# A nanobody against a bacterial cupin domain

The starting design was a nanobody of 113 residues, modelled against a cupin type-2 domain-containing protein from Pseudomonadota. Residues are numbered sequentially along each chain, without an antibody numbering scheme.

Target sequence: MQFKHKIKFDDLDWIDVGDSMKYKRYQQGDAQIRLVQWGRDMLHEAWCFKGHYGYVIEGVAEIAYSGQTETYEAGDVIFIPDGQDYQHRPKVLSETFTFFSVEKNDQLR

Starting nanobody: EVQLVESGGGVVQPGGSLRLSCVASRIIVSENYMAWYRQTPGNQRDWLATILKNGGAVYADSVKGRFTVSRDNAKNTVYLQMNSLRPEDTALYYCRDMNTHYWGQGTLVTVSS

This is the structural model for those sequences.
Amino acid sequence: MQFKHKIKFDDLDWIDVGDSMKYKRYQQGDAQIRLVQWGRDMLHEAWCFKGHYGYVIEGVAEIAYSGQTETYEAGDVIFIPDGQDYQHRPKVLSETFTFFSVEKNDQLR
Amino acid sequence: EVQLVESGGGVVQPGGSLRLSCVASRIIVSENYMAWYRQTPGNQRDWLATILKNGGAVYADSVKGRFTVSRDNAKNTVYLQMNSLRPEDTALYYCRDMNTHYWGQGTLVTVSS
């Protein structure tokens, strides 16, 4: 199949994964893109280690890091490398928090 | 579709041990961050441990030193070894893929005297 350069999220289905989380995902080559929506009731006690390079579309969330907490809102860029050194813990403050993200593939089969 | 299937739950006396298993399909456990959670009735799920891609692990304070997470890459399986079990460890235990956020259906552990 020919490499697809334009992806329309409107053509993709939401994947509801519970925990007040859903996303759209498209994997091609060595990367994936997601449109991610978190709800206010999302669990926020576990550390996350998956990297995100994203852009906030709407809502407000805090993201706690090892030594600091940052607040993110529409127009902000999320810049988190993959791995333990960049552990992070998000907490949604608005009703929903939506961001675009470019990521390493999830290694689906 | 990603599937995670937990097993190994059961009834055990205080001080006993159990090993839980989580068999994954449609993902590769060594390439994802895999975690264990537990849930008691009326409460949110509590995070217990995450196994990292490099084989290291991070634990919640409440289980550090008693629980050990590990994996078998050939079987695409993650384990939770639970030692020195206490009545407060009674819960439904879940495996979770932290990359896709998919949950298993859970396996019940009951610790009773």

The binder's CDR1 lay along the target's tail, from Asp106 to Arg109, and joined CDR2 around target Phe49 and Asp82. CDR3 reached target Val17, Asp19, Met21, Tyr23 and Lys50, while the framework met the target loop around Leu43.

Every structure and binding outcome here came from computational prediction, and none was measured. Each trial made one or more swaps in the working design, the best one up to that point, and was judged against it.

## CDR3 on the target's strands

Trial 1 changed binder Thr100 to Leu and His101 to Gly. The threonine had a backbone hydrogen bond to target Tyr23 and touched Asp106, while the histidine rested on target Val17 and Met21. There was reason to expect stronger binding from the pair, and both swaps entered the working design. Leu100 kept the threonine's contacts and also reached target Arg25 and Leu108, Gly101 only grazed target Val17, and binder Asn99 gained a hydrogen bond to target Asp106. Leucine may have filled the space better, or glycine may have relaxed the loop, but their effects could not be separated.

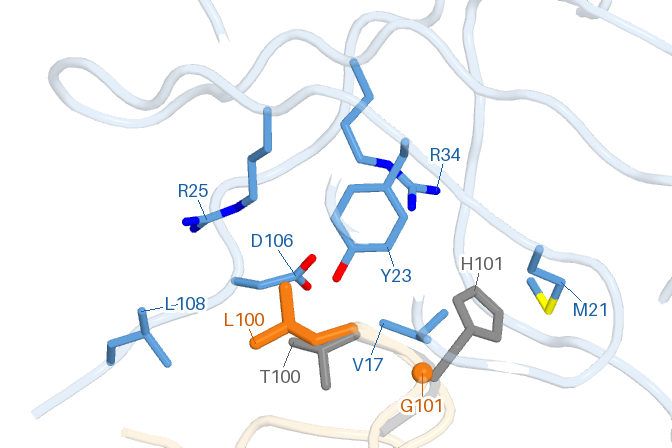
Thr100 to Leu and His101 to Gly near target Val17, Tyr23, Arg25 and Leu108, with old side chains gray, new ones orange and target residues blue. Only one of the repeated predictions is pictured each time, with dashes for its possible hydrogen bonds; the text counts only contacts that most of the models share.

## CDR1 and CDR2 around target Phe49

Trial 2 changed binder Arg26 to Leu and Tyr33 to Phe. Arg26 had hydrogen-bonded to the backbone of target Arg109. Tyr33 had lain against target Phe49 and Lys50, hydrogen-bonding to Asp82 and the Gly83 backbone. Together, the swaps were predicted to be highly detrimental to binding and were dropped. Leu26 kept only the backbone-to-backbone bond, and Phe33 only the contact with target Phe49. Losing polar groups at both positions was a plausible cause.

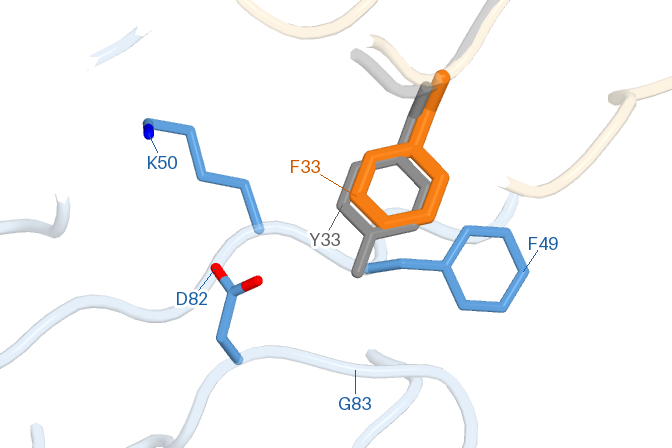
Tyr33 to Phe in trial 2, beside target Phe49, Lys50, Asp82 and Gly83.

Trial 3 changed binder Tyr33 to Phe alone, removing the hydroxyl from the ring that lay between target Phe49, Lys50 and Asp82. The predicted effect was weaker binding, so tyrosine stayed. The ring still met target Phe49 and Lys50, but the bonds to Asp82 and Gly83 vanished, and binder Glu31 left target Gln107. The hydroxyl therefore seemed valuable, and the steeper fall in trial 2 suggested that replacing Arg26 had added a cost.

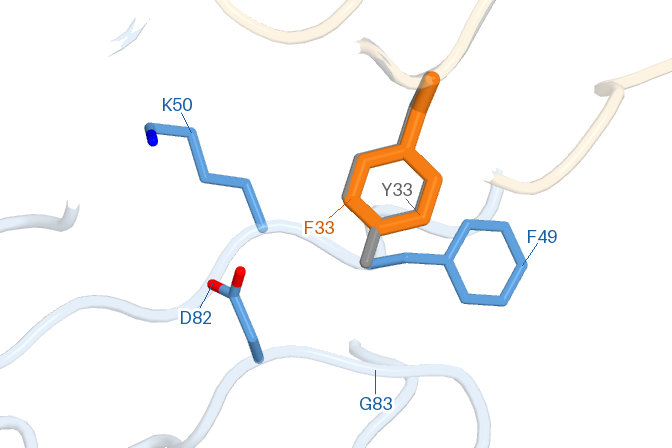
Tyr33 to Phe in trial 3, with target Phe49, Lys50, Asp82 and Gly83.

Trial 4 changed binder Leu52, a CDR2 residue touching target Phe49 and Gln84, to Met. There was reason to expect neither stronger nor weaker binding in the modelled complex, and the swap was not kept. Methionine, similarly bulky and hydrophobic, touched the same partners. Binder Glu31 again left target Gln107, hinting that this contact mattered little.

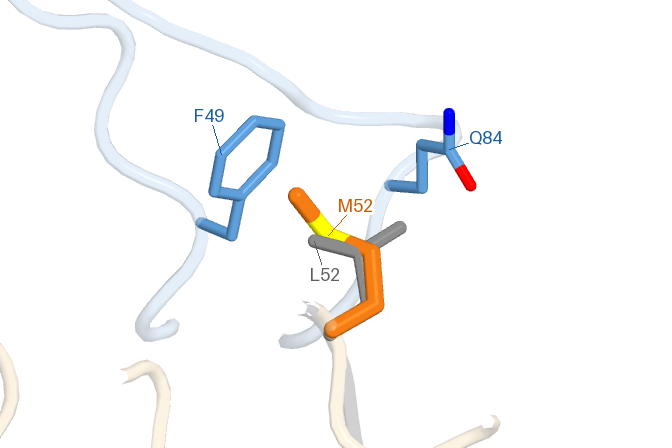
Leu52 to Met beside target Phe49 and Gln84.

Trial 5 changed binder Tyr33 to Thr, putting a short side chain where the ring had touched target Phe49 and Lys50 and bonded to Asp82 and Gly83. This was predicted to harm binding severely and was rejected. The variant could not be placed reliably on the target, so its contacts were unknown. Threonine has a hydroxyl, but presumably lacked both the reach to use it and the ring's broad surface.

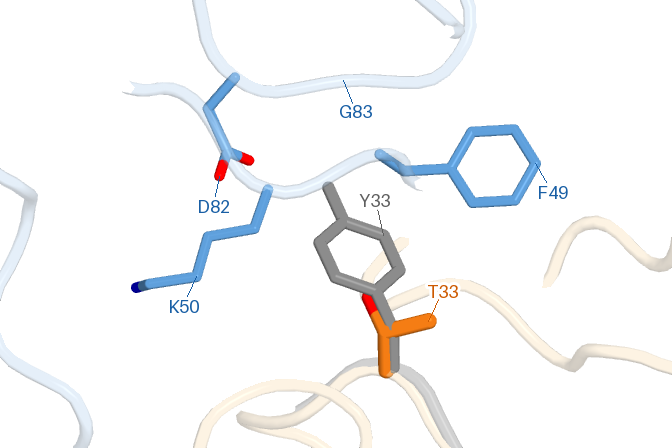
Tyr33 to Thr, laid onto the earlier design's pose, with target Phe49, Lys50, Asp82 and Gly83.

Trial 6 changed binder Ala57, a CDR2 residue with no consistent target contact, to Thr. The computed effect on binding was negligible, and alanine remained. Threonine found no partner either, which probably explained the indifference, although binder Tyr33 gained a hydrogen bond to the backbone of target Phe49.

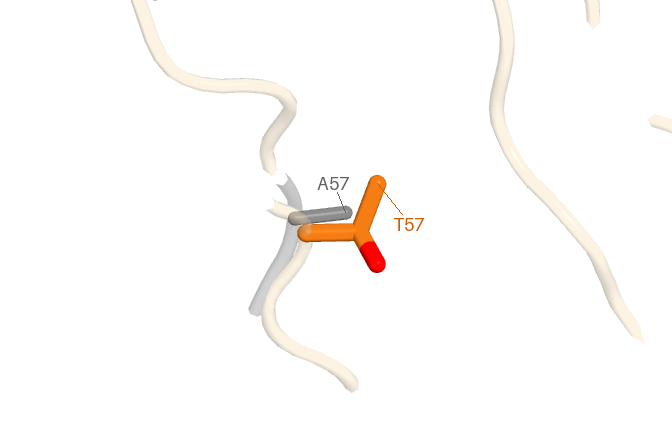
Ala57 to Thr, with no target residue near enough to draw.

## CDR3 beside target Arg25 and Asp106

Trial 7 changed binder Leu100 to Arg. The leucine had nestled against target Arg25, Asp106 and Leu108, with its backbone bonded to Tyr23. The prediction gave reason to expect much weaker binding, so leucine stayed. Arginine added hydrogen bonds to the backbone of target Asp106 and Gln107, but brought its positive charge close to target Arg25. Repulsion probably outweighed the new bonds.

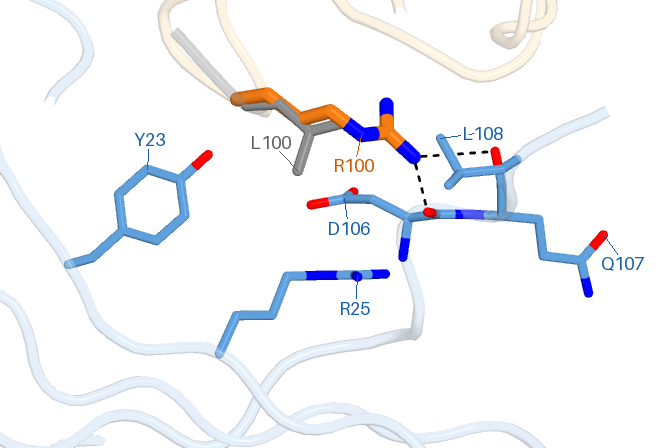
Leu100 to Arg among target Tyr23, Arg25, Asp106, Gln107 and Leu108.

Trial 8 changed binder Leu100 to Ile, placing an isomer in the same spot among target Tyr23, Arg25, Asp106 and Leu108. The swap was predicted to be very damaging to binding and was discarded. Isoleucine held on to target Tyr23 and Arg25 but lost Asp106 and Leu108. Nearby contacts shifted too, with binder Arg45 replacing Arg96 in a salt bridge to target Asp19. Like the original threonine, isoleucine branches next to the backbone, a shape that seemed to fit less well than leucine's.

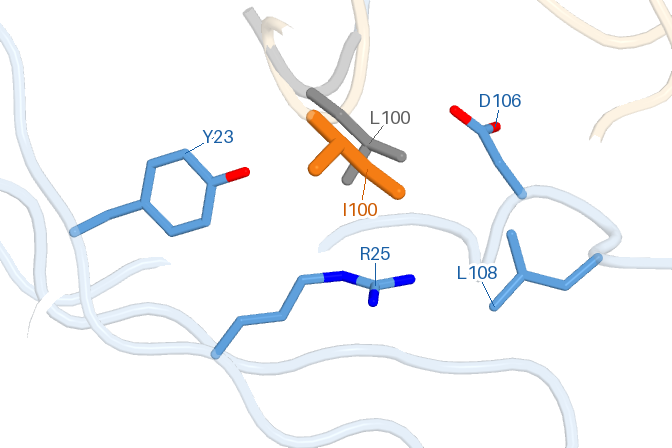
Leu100 to Ile in trial 8, with target Tyr23, Arg25, Asp106 and Leu108.

Trial 9 changed binder Asn99 to Lys. The asparagine had rested against target Lys50 and hydrogen-bonded to Asp106. The expected effect was far weaker binding, and the swap was dropped. No dependable bound arrangement emerged, so any explanation was tentative: a long, positive side chain may have fitted poorly beside target Lys50.

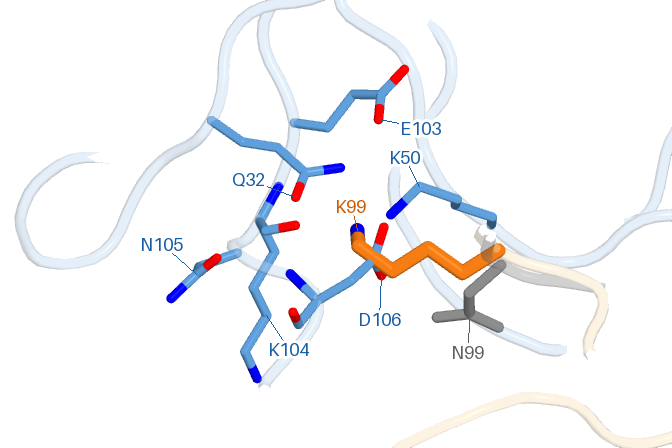
Asn99 to Lys, laid onto the earlier design's pose, near target Lys50, Lys104 and Asp106.

Trial 10 changed binder Asn99 to His, at the same site between target Lys50 and Asp106. There was reason to expect a large loss of binding, so asparagine remained. Histidine preserved both contacts, including the hydrogen bond, but neighbouring Leu100 lost touch with target Arg25. The contacts explained this only partly, though both replacements at position 99 were larger than asparagine, suggesting limited room.

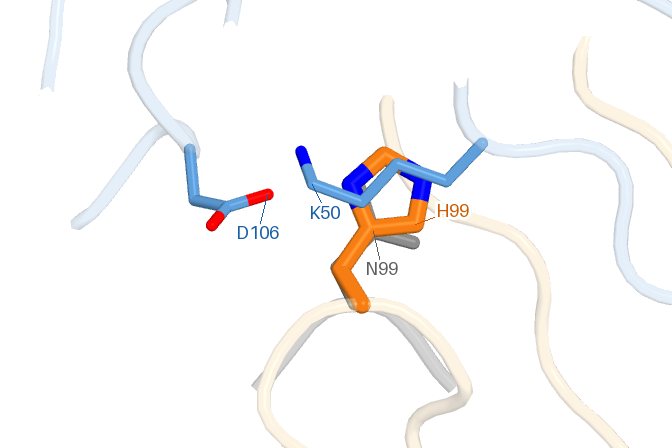
Asn99 to His with target Lys50 and Asp106.

## CDR2 along the target's loops

Trial 11 changed binder Leu52 to Ala, shortening the side chain that touched target Phe49 and Gln84. This was predicted to benefit binding, and Ala52 joined the working design. Alanine still touched both partners. In addition, binder Trp47 and Val58 met the target's own Trp47, and binder Thr50 hydrogen-bonded to that residue's backbone. Removing bulk, which methionine had not done, probably let this face settle closer.

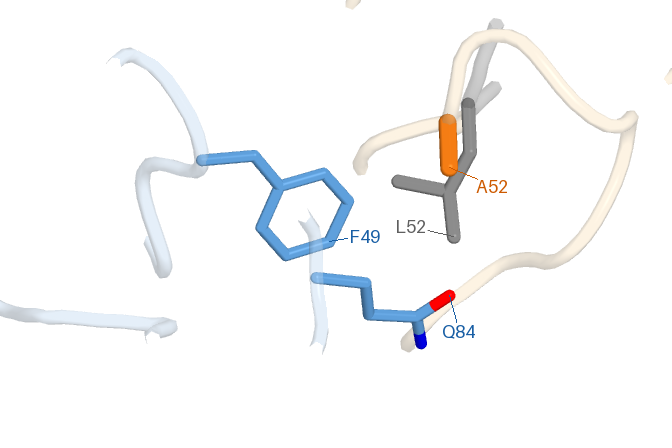
Leu52 to Ala beside target Phe49 and Gln84.

Trial 12 changed binder Thr50 to Ile. The threonine had touched target Phe49 and bonded to the backbone of target Trp47. The modelled effect was much weaker binding, and threonine stayed. Isoleucine kept the Phe49 contact but lost the hydrogen bond, and binder Ala52, Arg96 and Tyr102 lost contacts as well. The missing hydroxyl and added bulk may have unsettled the fit.

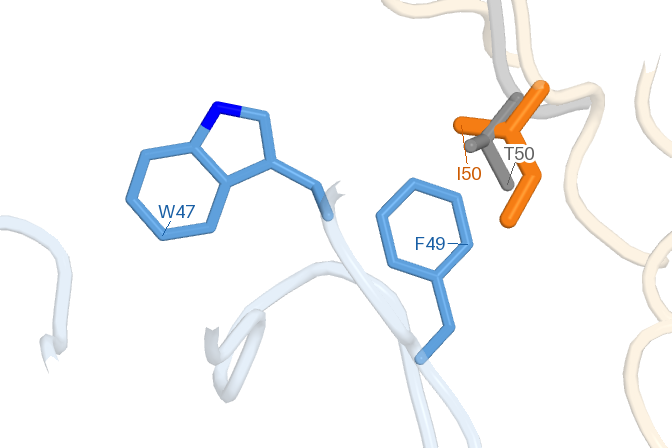
Thr50 to Ile with target Trp47 and Phe49.

## CDR3 and CDR1 near the target's strands and tail

Trial 13 changed binder Tyr102, a CDR3 residue resting on target Val17, to His. The prediction gave reason to expect weaker binding, so the swap was not adopted. Histidine still touched target Val17 and made a hydrogen bond to Tyr23, while binder Leu100 lost its backbone bond to Tyr23 and instead leaned on that residue and target Arg34. The new bond may have displaced a more useful one.

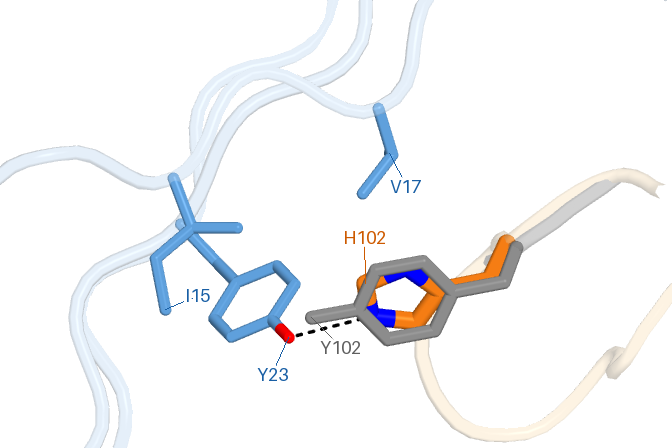
Tyr102 to His near target Ile15, Val17 and Tyr23.

Trial 14 changed binder Ile28, which lay against target Arg109 in the tail, to Asp. The swap was predicted to be neutral for binding and was not kept. Aspartate only brushed target Arg109 and formed no salt bridge despite its opposite charge. This position apparently contributed little with either side chain.

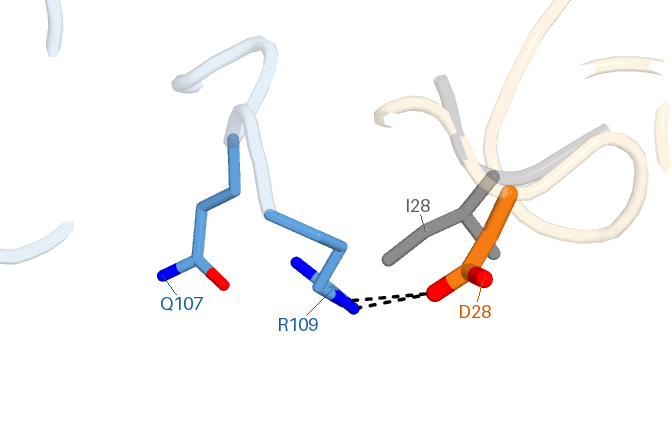
Ile28 to Asp near target Gln107 and Arg109.

Trial 15 revisited binder Leu100 to Ile, now with Ala52 present. Leucine had still been touching target Arg25, Asp106 and Leu108 and bonding to Tyr23. The predicted effect was again far weaker binding, and leucine stayed. This time isoleucine kept target Tyr23 and Asp106 but lost Arg25 and Leu108. In neither background did it span all of leucine's partners, which supported the argument from shape.

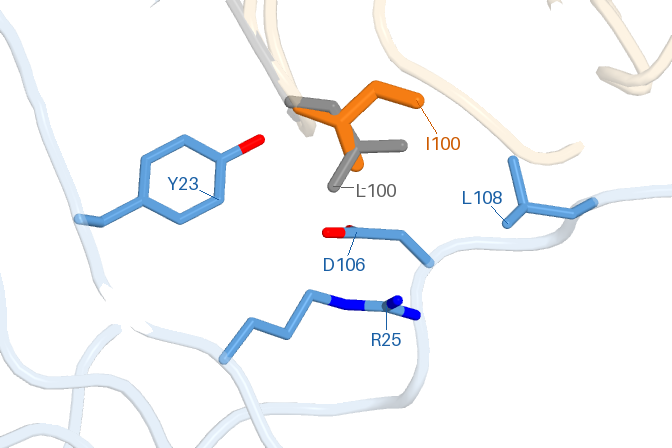
Leu100 to Ile in trial 15, with target Tyr23, Arg25, Asp106 and Leu108.

Trial 16 changed binder Asn32, a CDR1 residue that by then only skimmed target Gln107, to Arg. There was reason to expect stronger binding, and Arg32 entered the working design. Arginine lay against target Asp106 and hydrogen-bonded to the backbone of Asp106 and Gln107. Binder Glu31 gained a salt bridge to target Arg109, and binder Val2 and Arg26 settled against target Leu108 and Arg109, respectively, although binder Tyr102 left target Val17. The longer side chain probably secured the tail, without the close approach to target Arg25 seen with arginine at position 100.

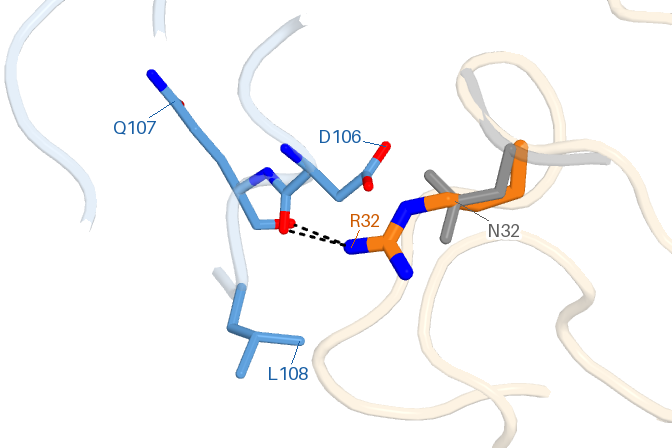
Asn32 to Arg with target Asp106, Gln107 and Leu108.

## CDR2 beside target Trp47

Trial 17 changed binder Thr50 to Val, a nonpolar residue of nearly the same shape, where threonine had touched target Phe49 and bonded to the Trp47 backbone. This was predicted to be detrimental to binding and was rejected. Valine retained the Phe49 contact without the hydrogen bond, and binder Arg96 and Trp103 lost close contact with target Asp19 and Leu43, respectively. The hydroxyl itself thus seemed to matter, with isoleucine's extra bulk perhaps explaining its larger penalty.

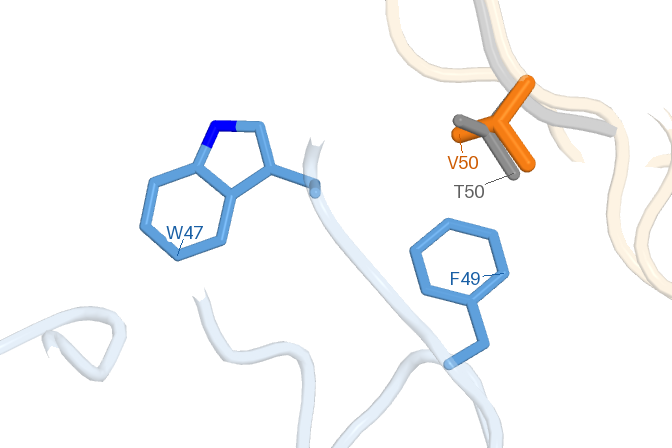
Thr50 to Val with target Trp47 and Phe49.

## What the target wants from a binder

The best design came from trial 16 and carried Asn32 to Arg, Leu52 to Ala, Thr100 to Leu and His101 to Gly. It was predicted to bind far better than the starting nanobody, with a confidently modelled interface.

Final nanobody: EVQLVESGGGVVQPGGSLRLSCVASRIIVSERYMAWYRQTPGNQRDWLATIAKNGGAVYADSVKGRFTVSRDNAKNTVYLQMNSLRPEDTALYYCRDMNLGYWGQGTLVTVSS

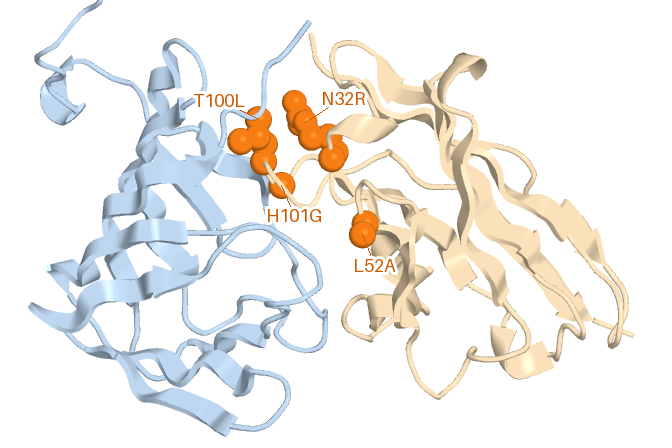
The whole final complex, with the target pale blue, the binder pale orange and side chains that differ from the start as orange spheres.

Around target Phe49, the predictions favored binder Tyr33, with a ring for packing and a hydroxyl for target Asp82 and Gly83. They also favored a small residue at binder position 52 and a hydroxyl at 50 to bond with the target Trp47 backbone. Along the target's tail and neighbouring strands, they favored a long hydrogen-bond donor at binder position 32, compact Asn99 and leucine's particular shape at 100. Binder Tyr102 and probably Arg26 were worth keeping, while Gly101 was never tested alone. The salt bridges from binder Lys53 to target Asp82 and binder Arg96 to target Asp19 appeared in both the starting and final designs, but neither position was varied.

Binder positions 28 and 57 tolerated the swaps tried. The predictions argued against removing the hydroxyls at 33 and 50, enlarging 99, branching next to the backbone at 100, or placing a positive charge beside target Arg25.